The target is an ATP-binding protein from Streptosporangiales.

Target sequence: MSPSSVVLLPYAPSSVAVARQCLSADLHEWGVYETAIDDAVLVVSELLSNALRHAHPLPCGQVRVAWRWTDGHVEVAVSDGGAATEPRAGRAPLSSLGGRGLGIVEYLADRWGVRHDGEVTTVWAVVTALNPAMNGHVPVPEPVVQECI

Starting minibinder: SRELLREIREYLEEVRRILRQYFKEDTEGVEEEAQVFILAALQLQNGLRHARRTSDEEFRALMARLREEMRRFRRAYEEDRRRRAQ

All structures and binding effects described here are computed estimates that experiments would have to confirm.

## Variant 1

The first variant combined R20→K, F23→Y, D26→M and L42→M. Binder R20 had formed salt bridges with target E34 and D38, and F23 had rested against target R20, V41 and L42. Binder D26 had only grazed target A17, while binder L42 had contacted target I104, Y107 and L108.

Predicted affinity was much lower than for the starting design. No reliable bound arrangement emerged, so the damage could not be traced to any one substitution.

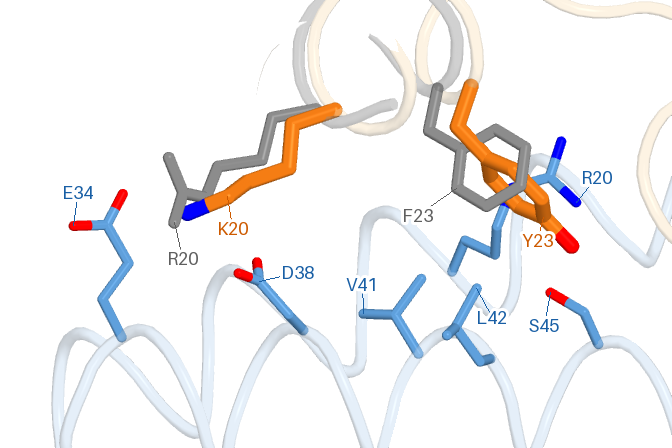
Binder F23→Y and R20→K overlaid on the earlier pose near target R20, E34, D38, V41 and L42, with old side chains gray, new ones orange and target residues blue. Only one of the repeated predictions is pictured each time, with dashes for its possible hydrogen bonds; the text goes by what most predictions agree on, which may be fewer bonds.

## Variant 2

Next came F23→W, E28→D, E31→D and Q43→M. Besides the hydrophobic contacts of F23, these positions had supplied contacts from E28 to target P13 and from Q43 to target Y107, and a salt bridge from E31 to target R20.

This was a far poorer predicted binder. The pose moved, W23 lacked the contact with target V41, and the other three new residues held no lasting contact. Salt bridges to target D38 and E34 also broke. A bulkier ring and shorter acids may both have spoiled the fit.

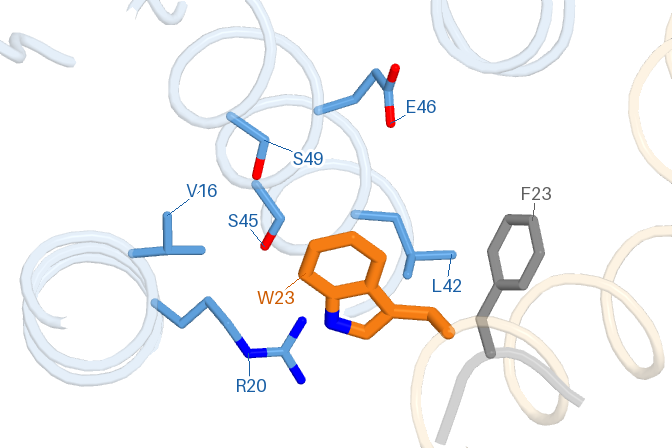
Binder F23→W near target R20, L42 and S45, with the old binder superimposed on the new pose.

## Variant 3

R52→E reversed the charge of a binder loop residue that had no persistent contact with the target.

The substitution was expected to hurt binding, and the starting design remained the current lead. The binder adopted a different pose, yet E52 made no lasting contact either, leaving the loss unexplained.

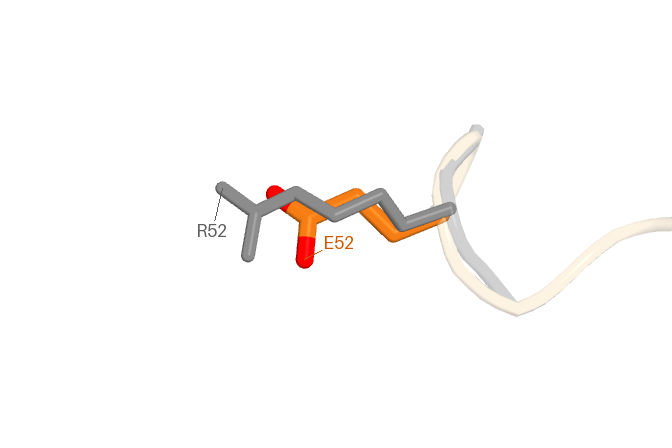
Binder R52→E, with no target residue close enough to draw.

## Variant 4

K24→T changed a lysine in the binder's first helix that had only brushed target Q21.

Predicted affinity was higher, and this variant became the current lead. T24 was just as peripheral, but binder E31 and E32 gained salt bridges to target R53 and R100, respectively, and binder Q35 met target E46. The benefit was probably indirect, perhaps from a change in how the neighboring loop and second helix settled.

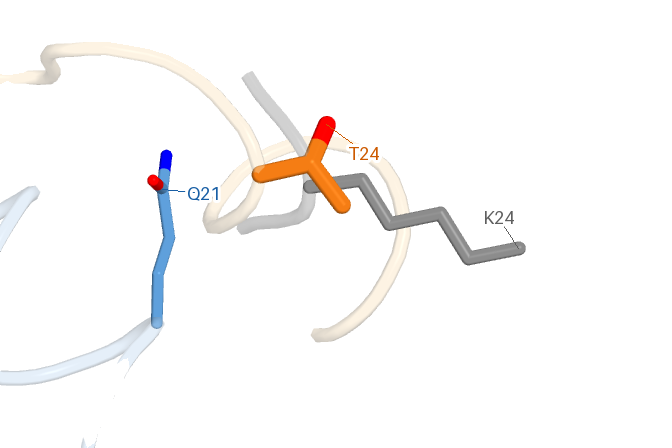
Binder K24→T beside target Q21.

## Variant 5

L5→Q, E31→W, N46→H and R52→E were added to the T24 design. Binder E31 had hydrogen-bonded to target S49 and paired with R53, but had also sat near the like charge of target E46. Binder N46 had touched target Y107, while L5 and R52 had no regular partners.

The variant was predicted to bind far better and became the current lead, carrying all four substitutions forward. W31 spread across target S45, E46, S49, R53 and I104. Binder E28 gained contacts with target V16, R20 and S49, although binder contacts with target R100 were lost. H46 stayed against Y107, and Q5 and E52 remained unengaged.

Replacing a repelled carboxylate with a broad aromatic surface was a plausible source of the gain, but no variant isolated it. R52→E, unfavorable alone earlier, may simply have been a passenger.

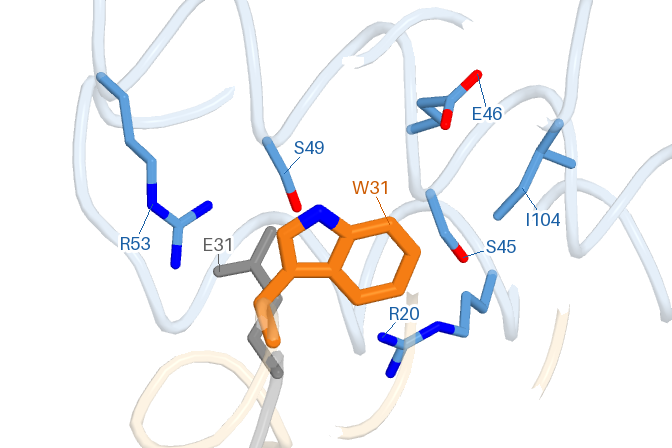
Binder E31→W among target S45, E46, S49, R53 and I104.

## Variant 6

E28→F replaced a well-connected binder loop residue. The glutamate had bridged target R20 and R53, hydrogen-bonded to S49, made a backbone hydrogen bond with R53, and touched P13 and V16.

The change was predicted to be severely damaging. F28 lay against target P13, S49, L52 and R53 and kept the backbone bond, but both salt bridges and the bond to S49 disappeared. Nonpolar contact apparently could not replace a negative charge between two arginines.

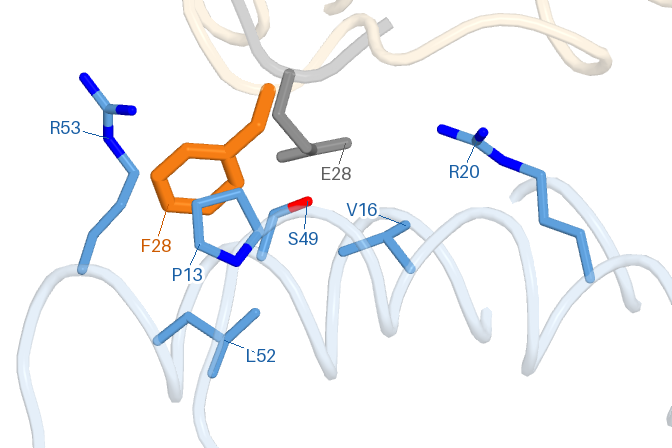
Binder E28→F near target P13, R20, S49, L52 and R53.

## Variant 7

This variant carried F23→S, E25→D, Q45→H and R49→F. Binder F23 had covered target R20, V41 and L42, and E25 had made a backbone hydrogen bond with target R20. Binder Q45 and R49 had no stable contacts.

Predicted affinity fell far below the current lead's, and no dependable pose was found. Losing the phenyl ring was a reasonable suspect, though the other substitutions could have contributed.

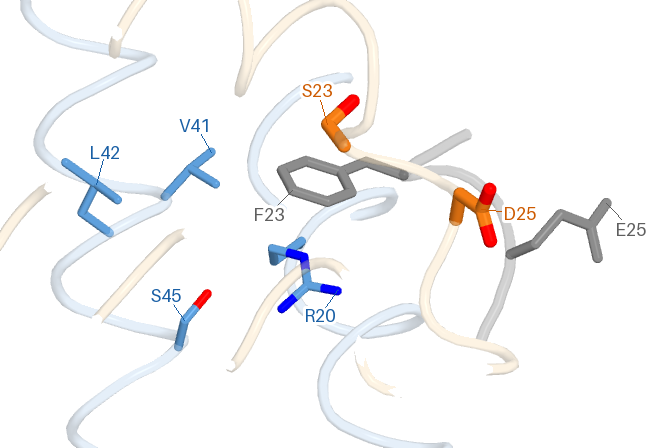
Binder F23→S and E25→D near target R20, V41, L42 and S45.

## Variant 8

Binder L42→M was tried alone, at the leucine nestled against target I104, Y107 and L108.

Though chemically conservative, it gave a much poorer predicted binder. M42 retained target Y107 and L108 but lost I104. The binder moved, breaking its R16 salt bridge to target D38 and its T27 hydrogen bond to target R20. Leucine's compact, branched shape probably suited this patch better than a flexible chain did.

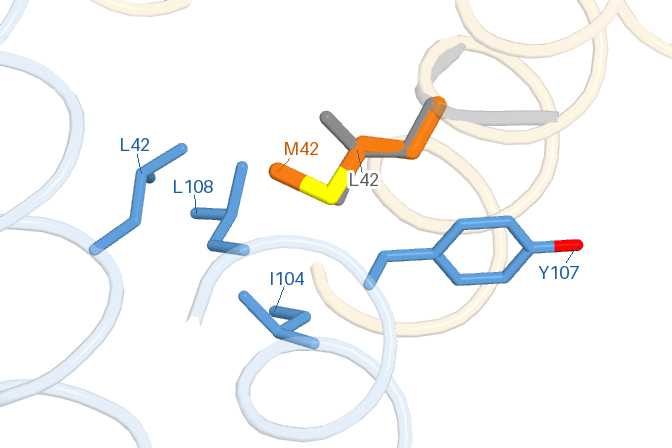
Binder L42→M near target I104, Y107 and L108, with the old binder superimposed on the new pose.

## Variant 9

Here the substitutions were F23→A, Q35→M, I38→A and E57→A. Binder F23 and I38 had both touched target L42, with I38 also reaching I104. Binder Q35 had hydrogen-bonded to target E46 and the G101 backbone, and E57 had no consistent partner.

Together they were expected to hurt binding greatly. In a displaced pose, A23 made only a backbone hydrogen bond with target R20, A38 scarcely reached its partners, and M35 touched E46 without either hydrogen bond. Trimming two hydrophobic side chains likely left the surface around target L42 poorly covered.

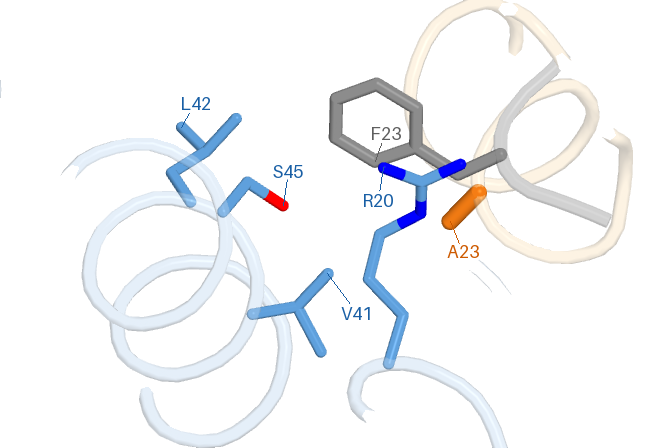
Binder F23→A near target R20, V41, L42 and S45.

## Variant 10

F23→Y and E28→Q, at the two residues engaging target R20 through a ring and a charge, were joined by L39→K and Q43→V. Binder L39 had lain along target G103, I104 and Y107, and Q43 against Y107.

The combination was predicted to bind much worse. The pose changed, with Y23 now touching target S24 and V41 and hydrogen-bonding to D38, while Q28 merely skimmed P13. K39 paired with target E46 and kept I104, and V43 kept Y107. The new polar contacts apparently did not repay the loss of the original ones, including E28's salt bridges.

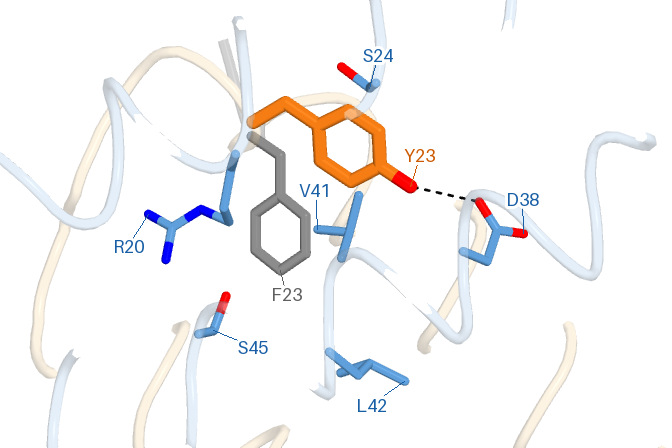
Binder F23→Y near target R20, S24, D38, V41 and L42.

## Variant 11

Binder L42→Y put an aromatic ring where leucine had met target I104, Y107 and L108.

Predicted affinity dropped sharply. Like methionine, tyrosine kept Y107 and L108 but missed I104. The binder shifted, separating its F23 from target R20 and its R16 from target D38. This site seemed to select for shape as well as hydrophobicity.

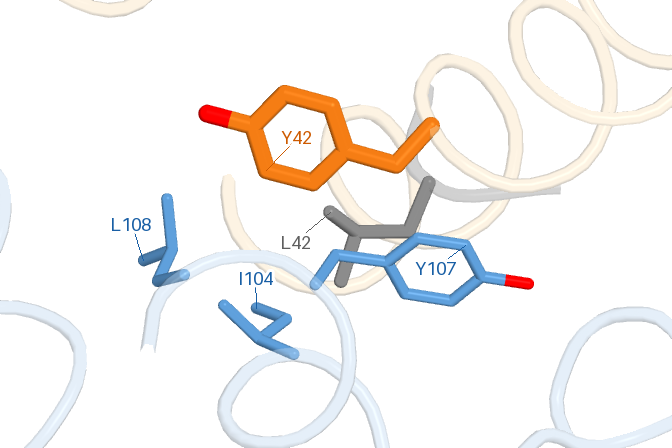
Binder L42→Y near target I104, Y107 and L108, with the old binder superimposed on the new pose.

## Variant 12

R16→T, R20→I, F23→Y and E28→D were made together. The two binder arginines had paired with target E34, D38 and D39. Binder F23 had touched target R20, V41 and L42, and E28 had bridged target R20 and R53.

The result was a far poorer predicted binder, without a trustworthy pose. Removing both positive charges facing the acidic patch was probably costly, but their share could not be separated from the rest.

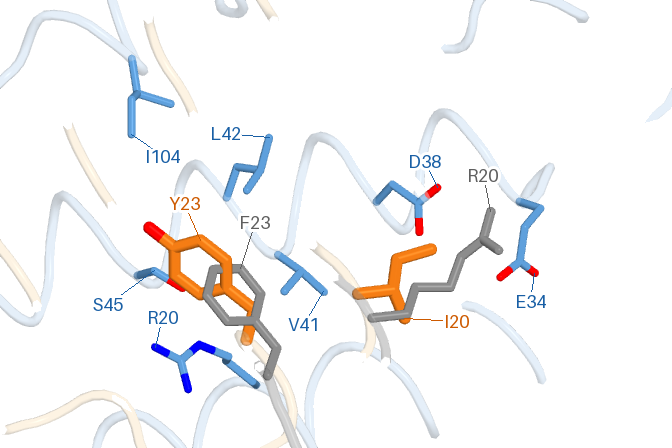
Binder F23→Y and R20→I overlaid on the earlier pose near target R20, E34, D38, V41 and L42.

## Variant 13

This set comprised F23→M, E25→Q, W31→Q and Q35→H. Binder F23 and E25 had both contacted target R20, W31 had covered target S45, E46, S49, R53 and I104, and Q35 had bonded to target E46 and G101.

Predicted affinity was lower, though the drop was less steep than in the previous variant. M23 preserved all of phenylalanine's partners, and Q25 kept the backbone bond. H35 held E46 and touched I104 but lacked the G101 bond. Q31 hardly reached S49 and R53, so losing tryptophan's broad surface was a likely contributor.

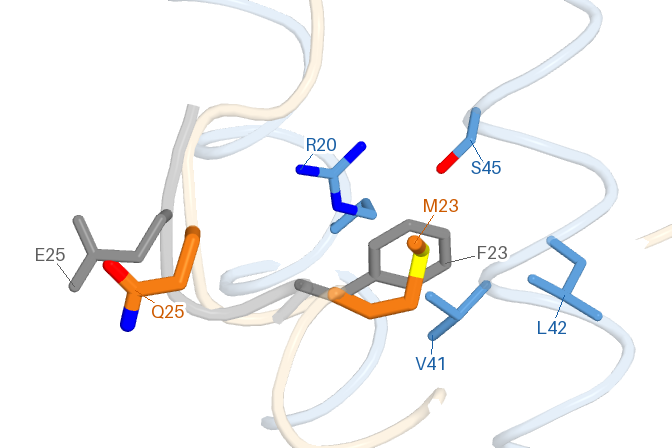
Binder F23→M and E25→Q near target R20, V41, L42 and S45.

## Variant 14

F23→W alone enlarged the binder ring lying against target R20, V41 and L42.

The substitution was predicted to be highly damaging. W23 sat instead against target S24, I37, D38 and V41, and binder W31 moved onto target R20 and L42. Binder R16 lost its salt bridge to target D38. The indole was probably too large for phenylalanine's site, forcing the interface to rearrange.

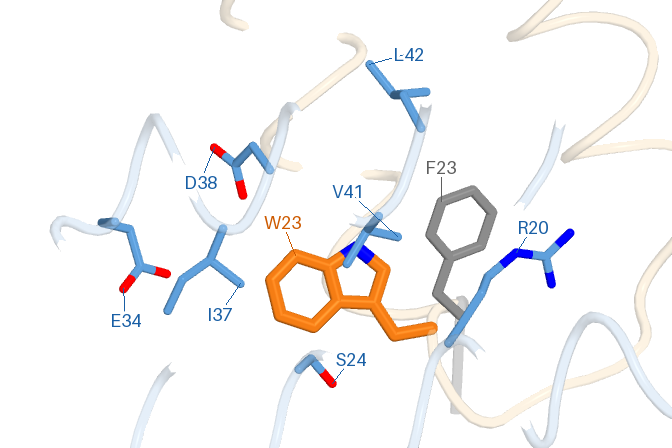
Binder F23→W near target R20, S24, I37, D38, V41 and L42.

## Variant 15

R16→S, R20→Y, W31→Q and L42→W spanned both contacting helices. The binder arginines had engaged target E34, D38 and D39, W31 had covered the surface around target S49, and binder L42 had met target I104, Y107 and L108.

The variant was predicted to bind far worse, and no convincing complex was obtained. Disturbing three contact regions at once likely left too little to orient the binder.

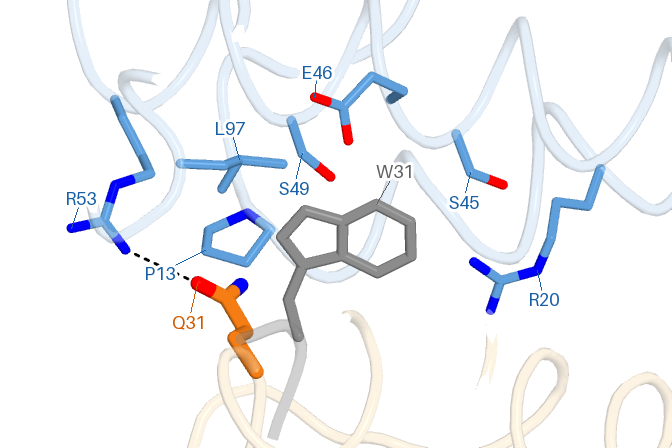
Binder W31→Q near target R20, S45, E46, S49 and R53.

## Variant 16

E28→L placed an aliphatic side chain where the binder's glutamate had linked target R20, S49 and R53.

This was expected to hurt binding considerably. L28 touched target P13, S49 and R53 but formed no salt bridges or hydrogen bonds. Binder W31 gained a bond to target E46 while losing R53 and I104. As with phenylalanine, the missing carboxylate was the likeliest cause.

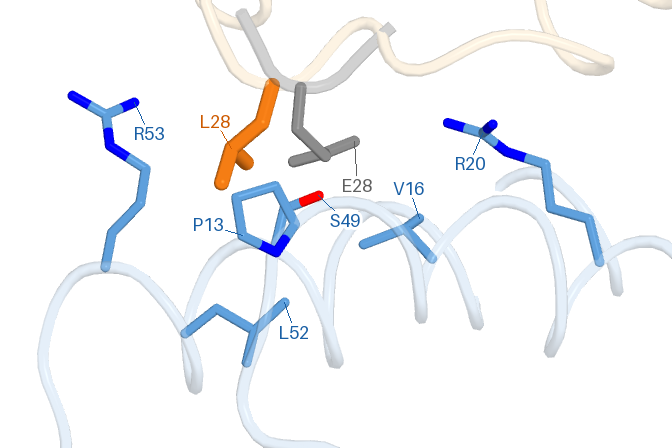
Binder E28→L near target P13, R20, S49 and R53.

## What the predictions favored

Variant 5 was the best design overall, carrying L5→Q, K24→T, E31→W, N46→H and R52→E. It had a confidently modelled interface and much higher predicted affinity than the starting design.

Final sequence: SRELQREIREYLEEVRRILRQYFTEDTEGVWEEAQVFILAALQLQHGLRHAERTSDEEFRALMARLREEMRRFRRAYEEDRRRRAQ

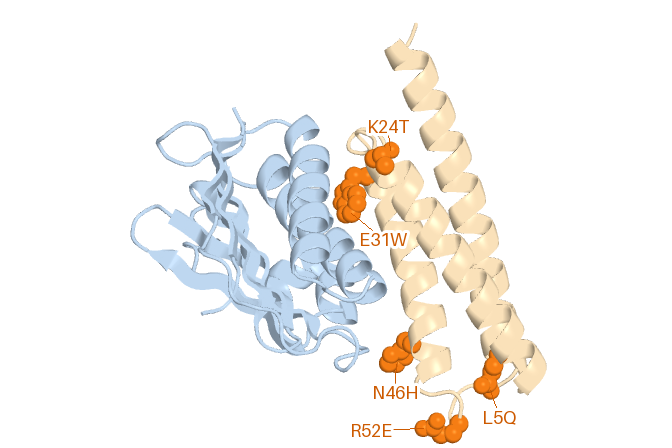
The final complex, with the target pale blue, the binder pale orange and side chains that differ from the start as orange spheres.

The clearest preferences came from single substitutions. The predictions favored glutamate at binder position 28, between target R20 and R53; phenylalanine at 23, against target R20, V41 and L42; and leucine at 42, against target I104, Y107 and L108. Threonine was preferred to lysine at 24, probably for indirect reasons.

Other preferences rested on combined changes. They pointed to arginines at binder positions 16 and 20 facing target E34, D38 and D39, and a broad aromatic at 31 over target S45, E46, S49 and R53. They were also consistent with hydrogen-bonding glutamine at 35 and aliphatic residues at 38 and 39 around target I104.

The predictions argued against hydrophobic replacements at binder position 28, a larger ring at 23, and methionine or tyrosine at 42. Shortening E28, shrinking F23 or I38, and removing the two arginines also looked unfavorable, although these were only tried alongside other substitutions.